Scientist: The starting design is a 65-residue minibinder against a cyclic nucleotide-binding domain-containing protein from the Bacteroidota/Chlorobiota group.

The binder: RSIWERMALPDLDEWKQQLLEIARRRSDEEAEELKADVRRVLEGFLSEDVIEAFEERHDEVVRNR

The target: METTENIFEHFEQFIKLSDTLKAELQDRLQLVTFKKGELILDANQISTKSYFIRKGMLRTYFLKDGKEISEYFSSKNEWINSPKSFMQRKTDIYYIDAIETTEVFSLHVNDLGYLFDNFPEMERYARLSMGTVFGHFMERITSMRFASAKEKYAHFRKTYHDIYHRIPLGMIASYIGITQETLSRIRAEK

Predicted starting complex, target first:
Amino acid sequence: METTENIFEHFEQFIKLSDTLKAELQDRLQLVTFKKGELILDANQISTKSYFIRKGMLRTYFLKDGKEISEYFSSKNEWINSPKSFMQRKTDIYYIDAIETTEVFSLHVNDLGYLFDNFPEMERYARLSMGTVFGHFMERITSMRFASAKEKYAHFRKTYHDIYHRIPLGMIASYIGITQETLSRIRAEK
Amino acid sequence: RSIWERMALPDLDEWKQQLLEIARRRSDEEAEELKADVRRVLEGFLSEDVIEAFEERHDEVVRNR
Repeated sequence: METTENIFEHFEQFIKLSDTLKAELQDRLQLVTFKKGELILDANQISTKSYFIRKGMLRTYFLKDGKEISEYFSSKNEWINSPKSFMQRKTDIYYIDAIETTEVFSLHVNDLGYLFDNFPEMERYARLSMGTVFGHFMERITSMRFASAKEKYAHFRKTYHDIYHRIPLGMIASYIGITQETLSRIRAEK
Repeated sequence: RSIWERMALPDLDEWKQQLLEIARRRSDEEAEELKADVRRVLEGFLSEDVIEAFEERHDEVVRNR
């Protein structure tokens, strides 16, 4: 009951929660803690769960030529999964790991289907949430409009203003497409 | 209906225009990398028809630089 107040407050910013819907959510949301460095999703696995972050931080990344490319960082009050994998019930290229100790509510895709069938407001919420996730995935790609490494980093700090100081330098560098050496130099000039 | 059909997003013209503008200013190699990156992300949110339409527009923009 008390552990779900945070996510219910979040839902109520977008939809009205009936007592019936609250009860169904309480039965279906599972509280899980991931250790720093824990791999939550391997690209070889189908993403069957979506995660709402209560505290901590998860990273979504893929491998290009054996190197990690960070696509998105998720923190408090955000949902994350591997979108193509979750939507299509097939493996995809994304990995998800915890870059610090992270506490989440886990929701299985079948439970989401049940909620959609019985509570249309959850379907409306999910569309809004998915639009936000889409925007974040696209943000890394559209940040290529910035010409210099300094501009890319400034934009990164604006985009992740609440959390950028908690993200390892190498992961930031992979996200914005510069070397860690270049990023270290830029940070020293401030 | 599948979860995908219930959660599928509409086509987002603003994102597409930003991406095409980026492609206009890049080398052939960079533009192809951009196209692949965009497909990777869009496959989680949009239908194949929408993705293919974007890729056709992208290729046209690159040819006409």

How do they fit together?

Colleague: The structures and changes in binding here are all computed, not measured. The binder lays two helices against a largely helical, hydrophobic surface. From its first helix, W4 touches target M87, M7 touches M130, and W15 covers F134, G135 and M138. From its second, V41 and F45 meet the patch around target F137, while R40 and E43 form salt bridges with target E71 and K84.

Scientist: Binder D11, in the first helix, has no stable partner, and Q18 only grazes target T142 and R145. Are D11->F and Q18->K likely to reinforce the interaction?

Colleague: Yes, it is predicted to be reinforced, and this becomes the working design. F11 lies against target R127, M130, G131 and F134, while K18 just brushes T142. The binder shifts: its L9 and L12 lose their packing on target F134, and W4 gains F116 and M130. Covering a hydrophobic patch with a ring plausibly helps, though the swaps come together.

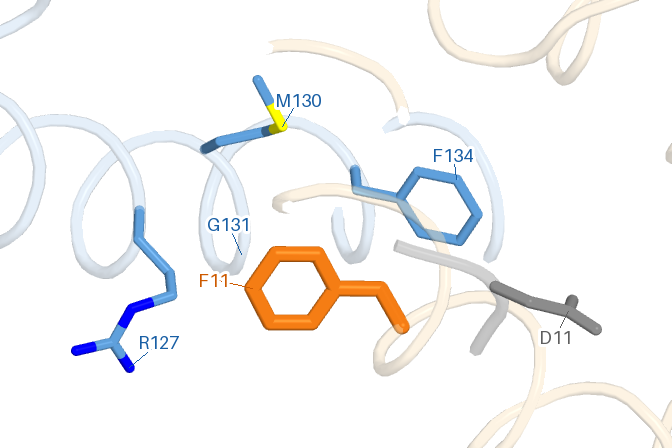
D11->F beside target R127, M130, G131 and F134, with the old binder overlaid on the new pose, the old side chain gray, the new orange and target residues blue. The close-ups each come from a single predicted structure, whose polar contacts are dashed; the discussion ignores those that don't recur across predictions.

Scientist: Binder F11 now covers that patch, and F45 touches target M87, M130 and F134. Does it bind better with F11->D and F45->Y?

Colleague: No, it is predicted to bind far worse. D11 has no lasting contact, and Y45 sits against target P83, M130 and F137. Uncovering the patch probably hurts, and the tyrosine hydroxyl may be costly to bury.

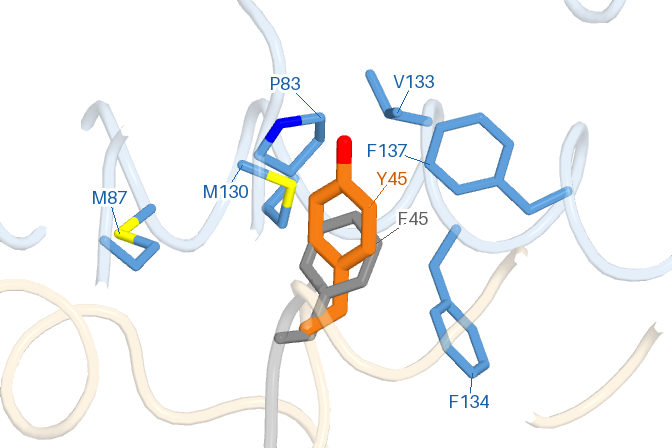
F45->Y among target P83, M87, M130, F134 and F137.

Scientist: In the binder's second helix, L34 touches target R145, and L42 touches F134 and M138. Evaluate L34->R with L42->I: better, worse or equivalent?

Colleague: A much worse binder, as modelled. R34 meets target M144, I42 loses steady contact, and the pose shifts, taking binder F11 off target R127 and M130. Repulsion from target R145 could contribute, as could a poor fit for isoleucine, which branches closer to the backbone.

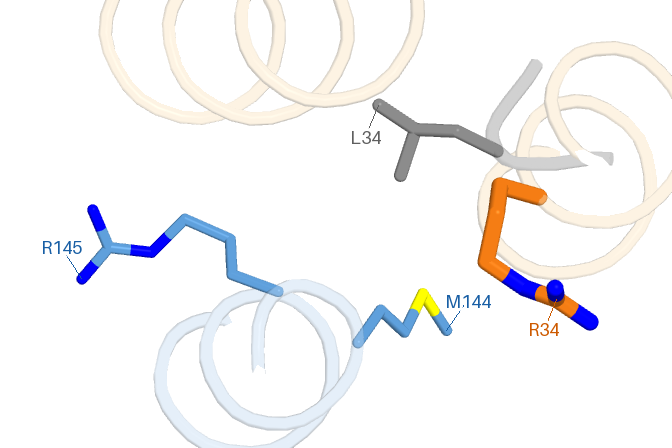
L34->R near target M144 and R145.

Scientist: Binder W4 rests on target M87, F116 and M130, and F45 on M87, M130 and F134. Would W4->Y and F45->M strengthen the interaction?

Colleague: No, the prediction is that they badly undermine it. Y4 keeps target M87 and M130 but loses F116, and M45 touches only F137. The original rings seem to span this surface more fully.

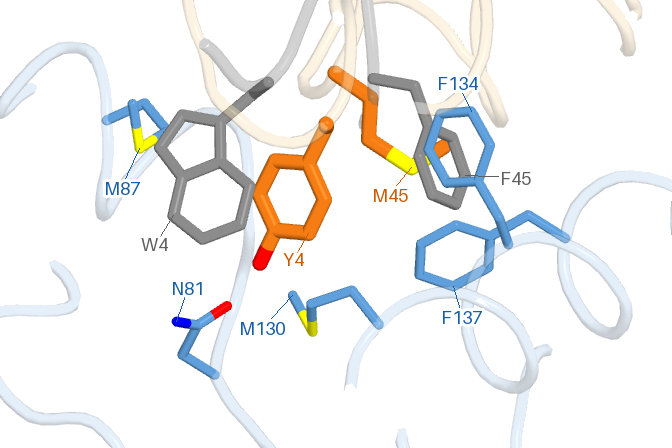
W4->Y and F45->M with target M87, M130, F134 and F137, the old binder overlaid on the new pose.

Scientist: Binder G44 skims target P83, K84 and M87, while F11 sits on the patch around M130. Is binding better with F11->R and G44->D?

Colleague: No, it is computed to be far worse. No reliable pose emerges, so there are no new contacts to read. Arginine might be repelled by target R127, and aspartate might crowd a spot where glycine fits.

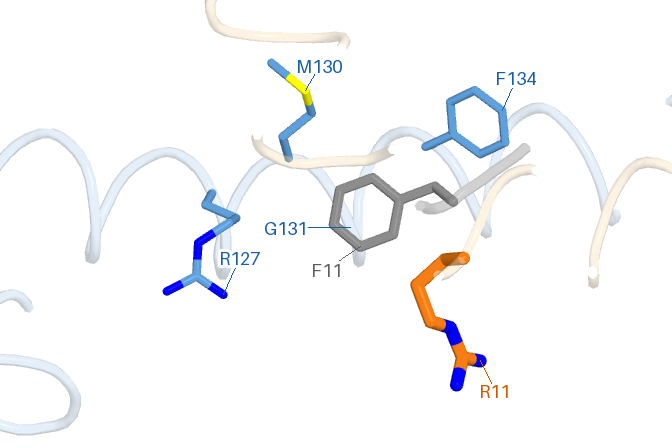
F11->R overlaid on the earlier pose, with target R127, M130, G131 and F134.

Scientist: Binder V41 nestles against target F137, M138 and I141, and L34 against R145. How do you rate L34->F with V41->F?

Colleague: As a far worse binder, by prediction. F34 touches target I141, and F41 reaches V133, F134 and F137. Binder L42 loses target F134 and M138, and R26 loses its hydrogen bond to the backbone of target R145. The added bulk appears to displace useful neighbors.

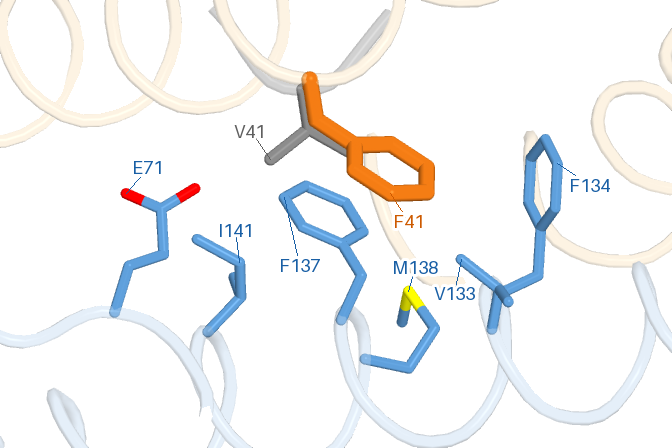
V41->F among target V133, F134, F137, M138 and I141.

Scientist: Binder L19, in the first helix, touches target M138. R40 lies against target F62 and I93 and pairs with E71, though close to the positive R140. Are L19->Q and R40->A likely to reinforce binding?

Colleague: No, they are expected to weaken it greatly. The binder takes a different pose, with Q19 hydrogen-bonding to target R127 and A40 holding nothing steadily. Losing both a salt bridge and a hydrophobic contact may remove what keeps the helices in position.

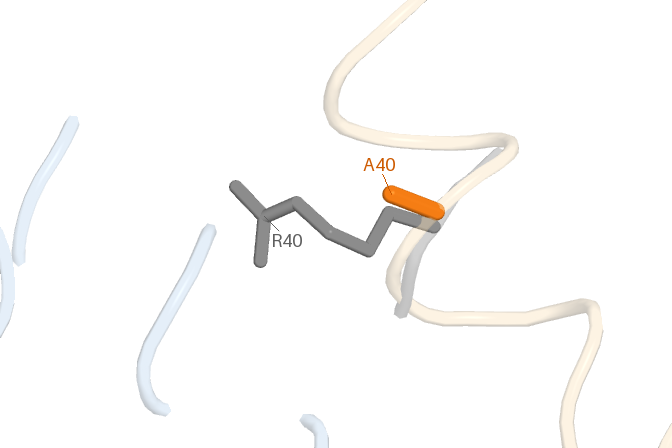
R40->A with the old binder overlaid on the new pose and no target residue near enough to draw.

Scientist: Binder W15 spans target F134, G135, M138, E139 and T142, and W4 spans M87, F116 and M130. Does the variant with W4->I and W15->S bind better?

Colleague: No, far worse in the prediction. I4 finds no stable partner, and S15 only grazes target M138 and T142. These smaller side chains presumably cannot replace tryptophan's broad face.

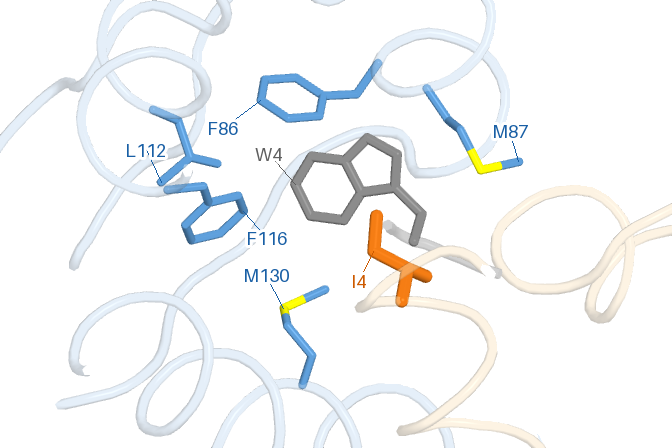
W4->I with target F86, M87, L112, F116 and M130.

Scientist: Binder M7 reaches target F116, E123, R127 and M130, and L34 leans on R145. Is M7->V with L34->A better, worse or equivalent?

Colleague: Predicted binding is much worse. V7 keeps only target R127 and M130, and A34 scarcely reaches I141 and M144. Both remain nonpolar, so lost reach is a likely cause.

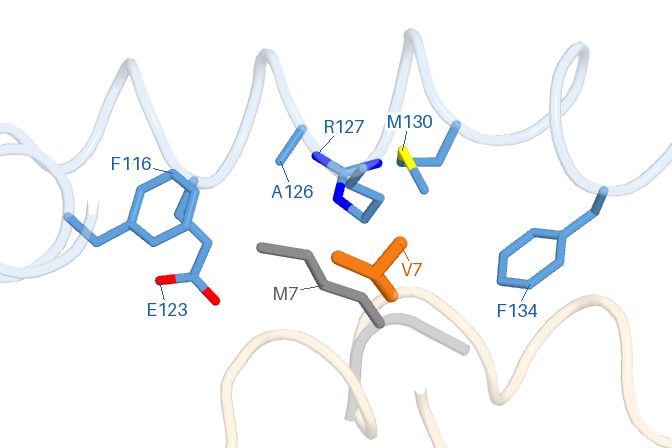
M7->V with target F116, E123, R127 and M130.

Scientist: Binder F11 covers the target's M130 patch, and R40 pairs with target E71. Would F11->R and R40->A reinforce the interaction?

Colleague: No, it is predicted to be severely undermined. The binder cannot be placed with confidence, so contacts offer no explanation. My inference is that it suffers from a charge on a hydrophobic patch, a missing salt bridge, or both.

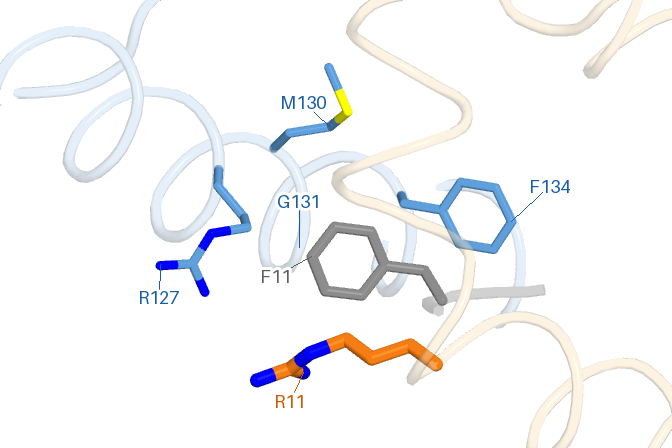
F11->R superimposed on the earlier pose, beside target R127, M130, G131 and F134.

Scientist: In the first helix, binder L12 brushes target F134 and L19 rests on M138. Does it bind better with L12->P and L19->R?

Colleague: No, worse, as modelled. P12 has no steady contact, while R19 stays on target M138 and hydrogen-bonds to its backbone and to T142. However, binder W4 loses target F116 and M130, and M7 loses E123. Proline may disturb the helix enough to outweigh the new bonds.

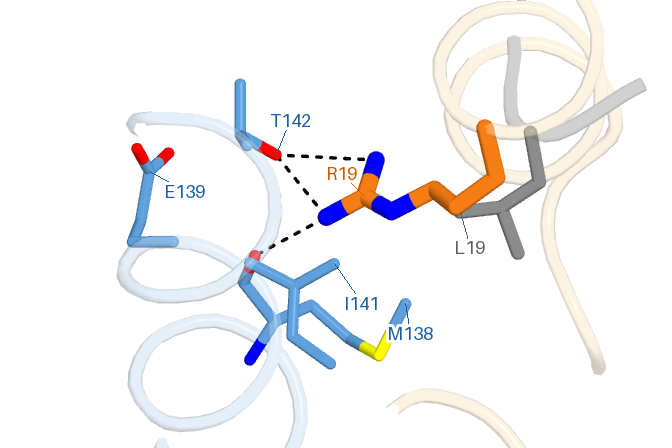
L19->R with target M138, E139, I141 and T142.

Scientist: Binder R26, in the loop, touches target R145 and hydrogen-bonds to its backbone. F11 still meets target R127, M130, G131 and F134. How would you evaluate F11->M with R26->L?

Colleague: A better binder by prediction, and it becomes the working design. M11 keeps target M130, G131 and F134. Binder L26 and R25 both settle against target F146, and R40 regains Y94. Leucine against an aromatic ring may supply the gain, but neither swap is tested alone.

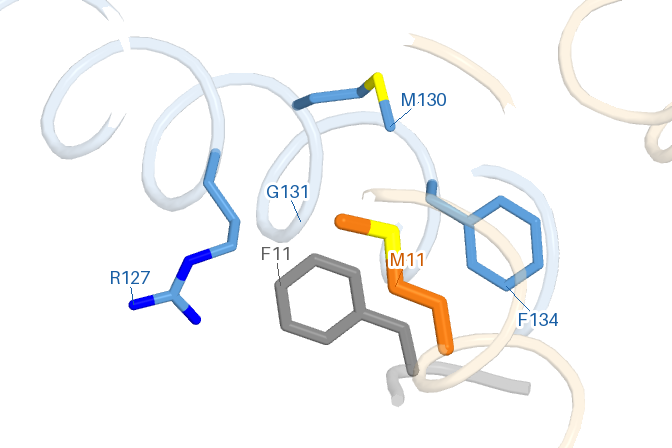
F11->M with target R127, M130, G131 and F134.

Scientist: In the second helix, binder D37 now touches target I141 and forms a salt bridge with R145. F45 meets target P83, M87, M130 and F134. Are D37->G and F45->L likely to strengthen binding?

Colleague: No, they are expected to weaken it. G37 hardly reaches target I141, L45 keeps only M87, and binder R25 and L26 leave target F146. The lost salt bridge, glycine's flexibility and the missing ring could each contribute.

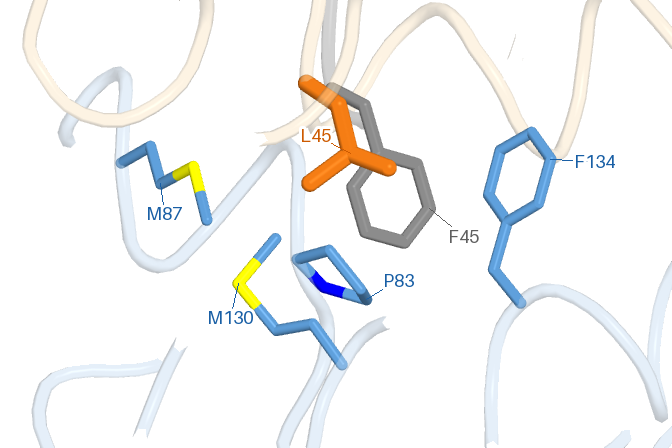
F45->L with target P83, M87, M130 and F134.

Scientist: Binder M11 lies on target M130, G131 and F134, and L19 on M138. Is binding better with M11->F and L19->I?

Colleague: No, it is predicted to be about the same, so the working design keeps M11 and L19. F11 adds target R127 to the same patch, and I19 still touches M138. Both swaps seem to preserve the hydrophobic cover.

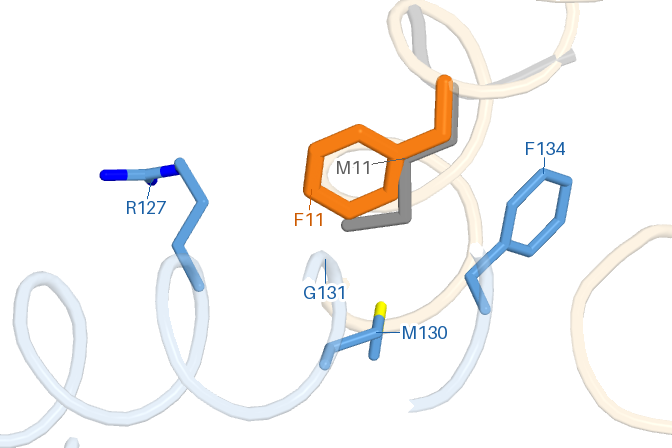
M11->F with target R127, M130, G131 and F134.

Scientist: Binder M7 contacts target F116, E123, A126, R127 and M130, and L26 contacts F146. Evaluate M7->F with L26->R.

Colleague: A worse binder, as computed. F7 loses target F116 but keeps the rest. R26 still touches target F146, although binder R25 no longer does, and E43 loses its backbone hydrogen bond with target Q88. A rigid ring may fit less well than flexible methionine, or arginine may seat the loop less well.

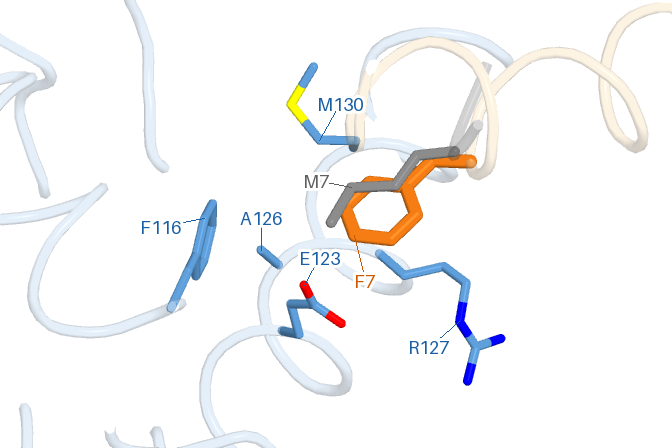
M7->F with target F116, E123, A126, R127 and M130.

Scientist: Which design comes out best overall?

Colleague: The one carrying D11->M, Q18->K and R26->L, which is predicted to bind far better than the start, with a confidently modelled interface.

Its sequence: RSIWERMALPMLDEWKQKLLEIARRLSDEEAEELKADVRRVLEGFLSEDVIEAFEERHDEVVRNR

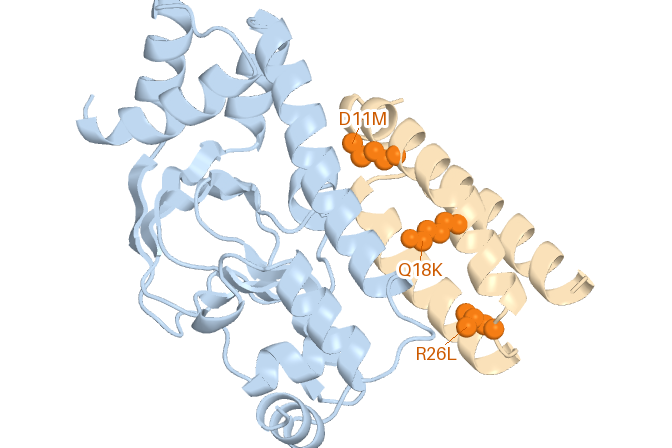
The final complex, with the target pale blue, the binder pale orange and side chains that differ from the start as orange spheres.

Scientist: So what does this target want from a binder?

Colleague: The predictions favor broad hydrophobic cover along target M130, F134 and M138, though paired swaps make each position's role an inference. On the binder, that means methionine or phenylalanine at 11, tryptophan at 15, leucine or isoleucine at 19, valine at 41, leucine at 42 and phenylalanine at 45. At one end, the large W4 and flexible M7 reach target F116. At the other, L26 meets target F146, and L34 meets R145. Around the edge, binder D37, R40 and E43 pair with target R145, E71 and K84.

The predictions disfavor charge at binder position 11, shrinking the large hydrophobic side chains, and removing salt bridges. They also caution against rings at 34 and 41 together, charge at 34 or 44, and proline inside the first helix.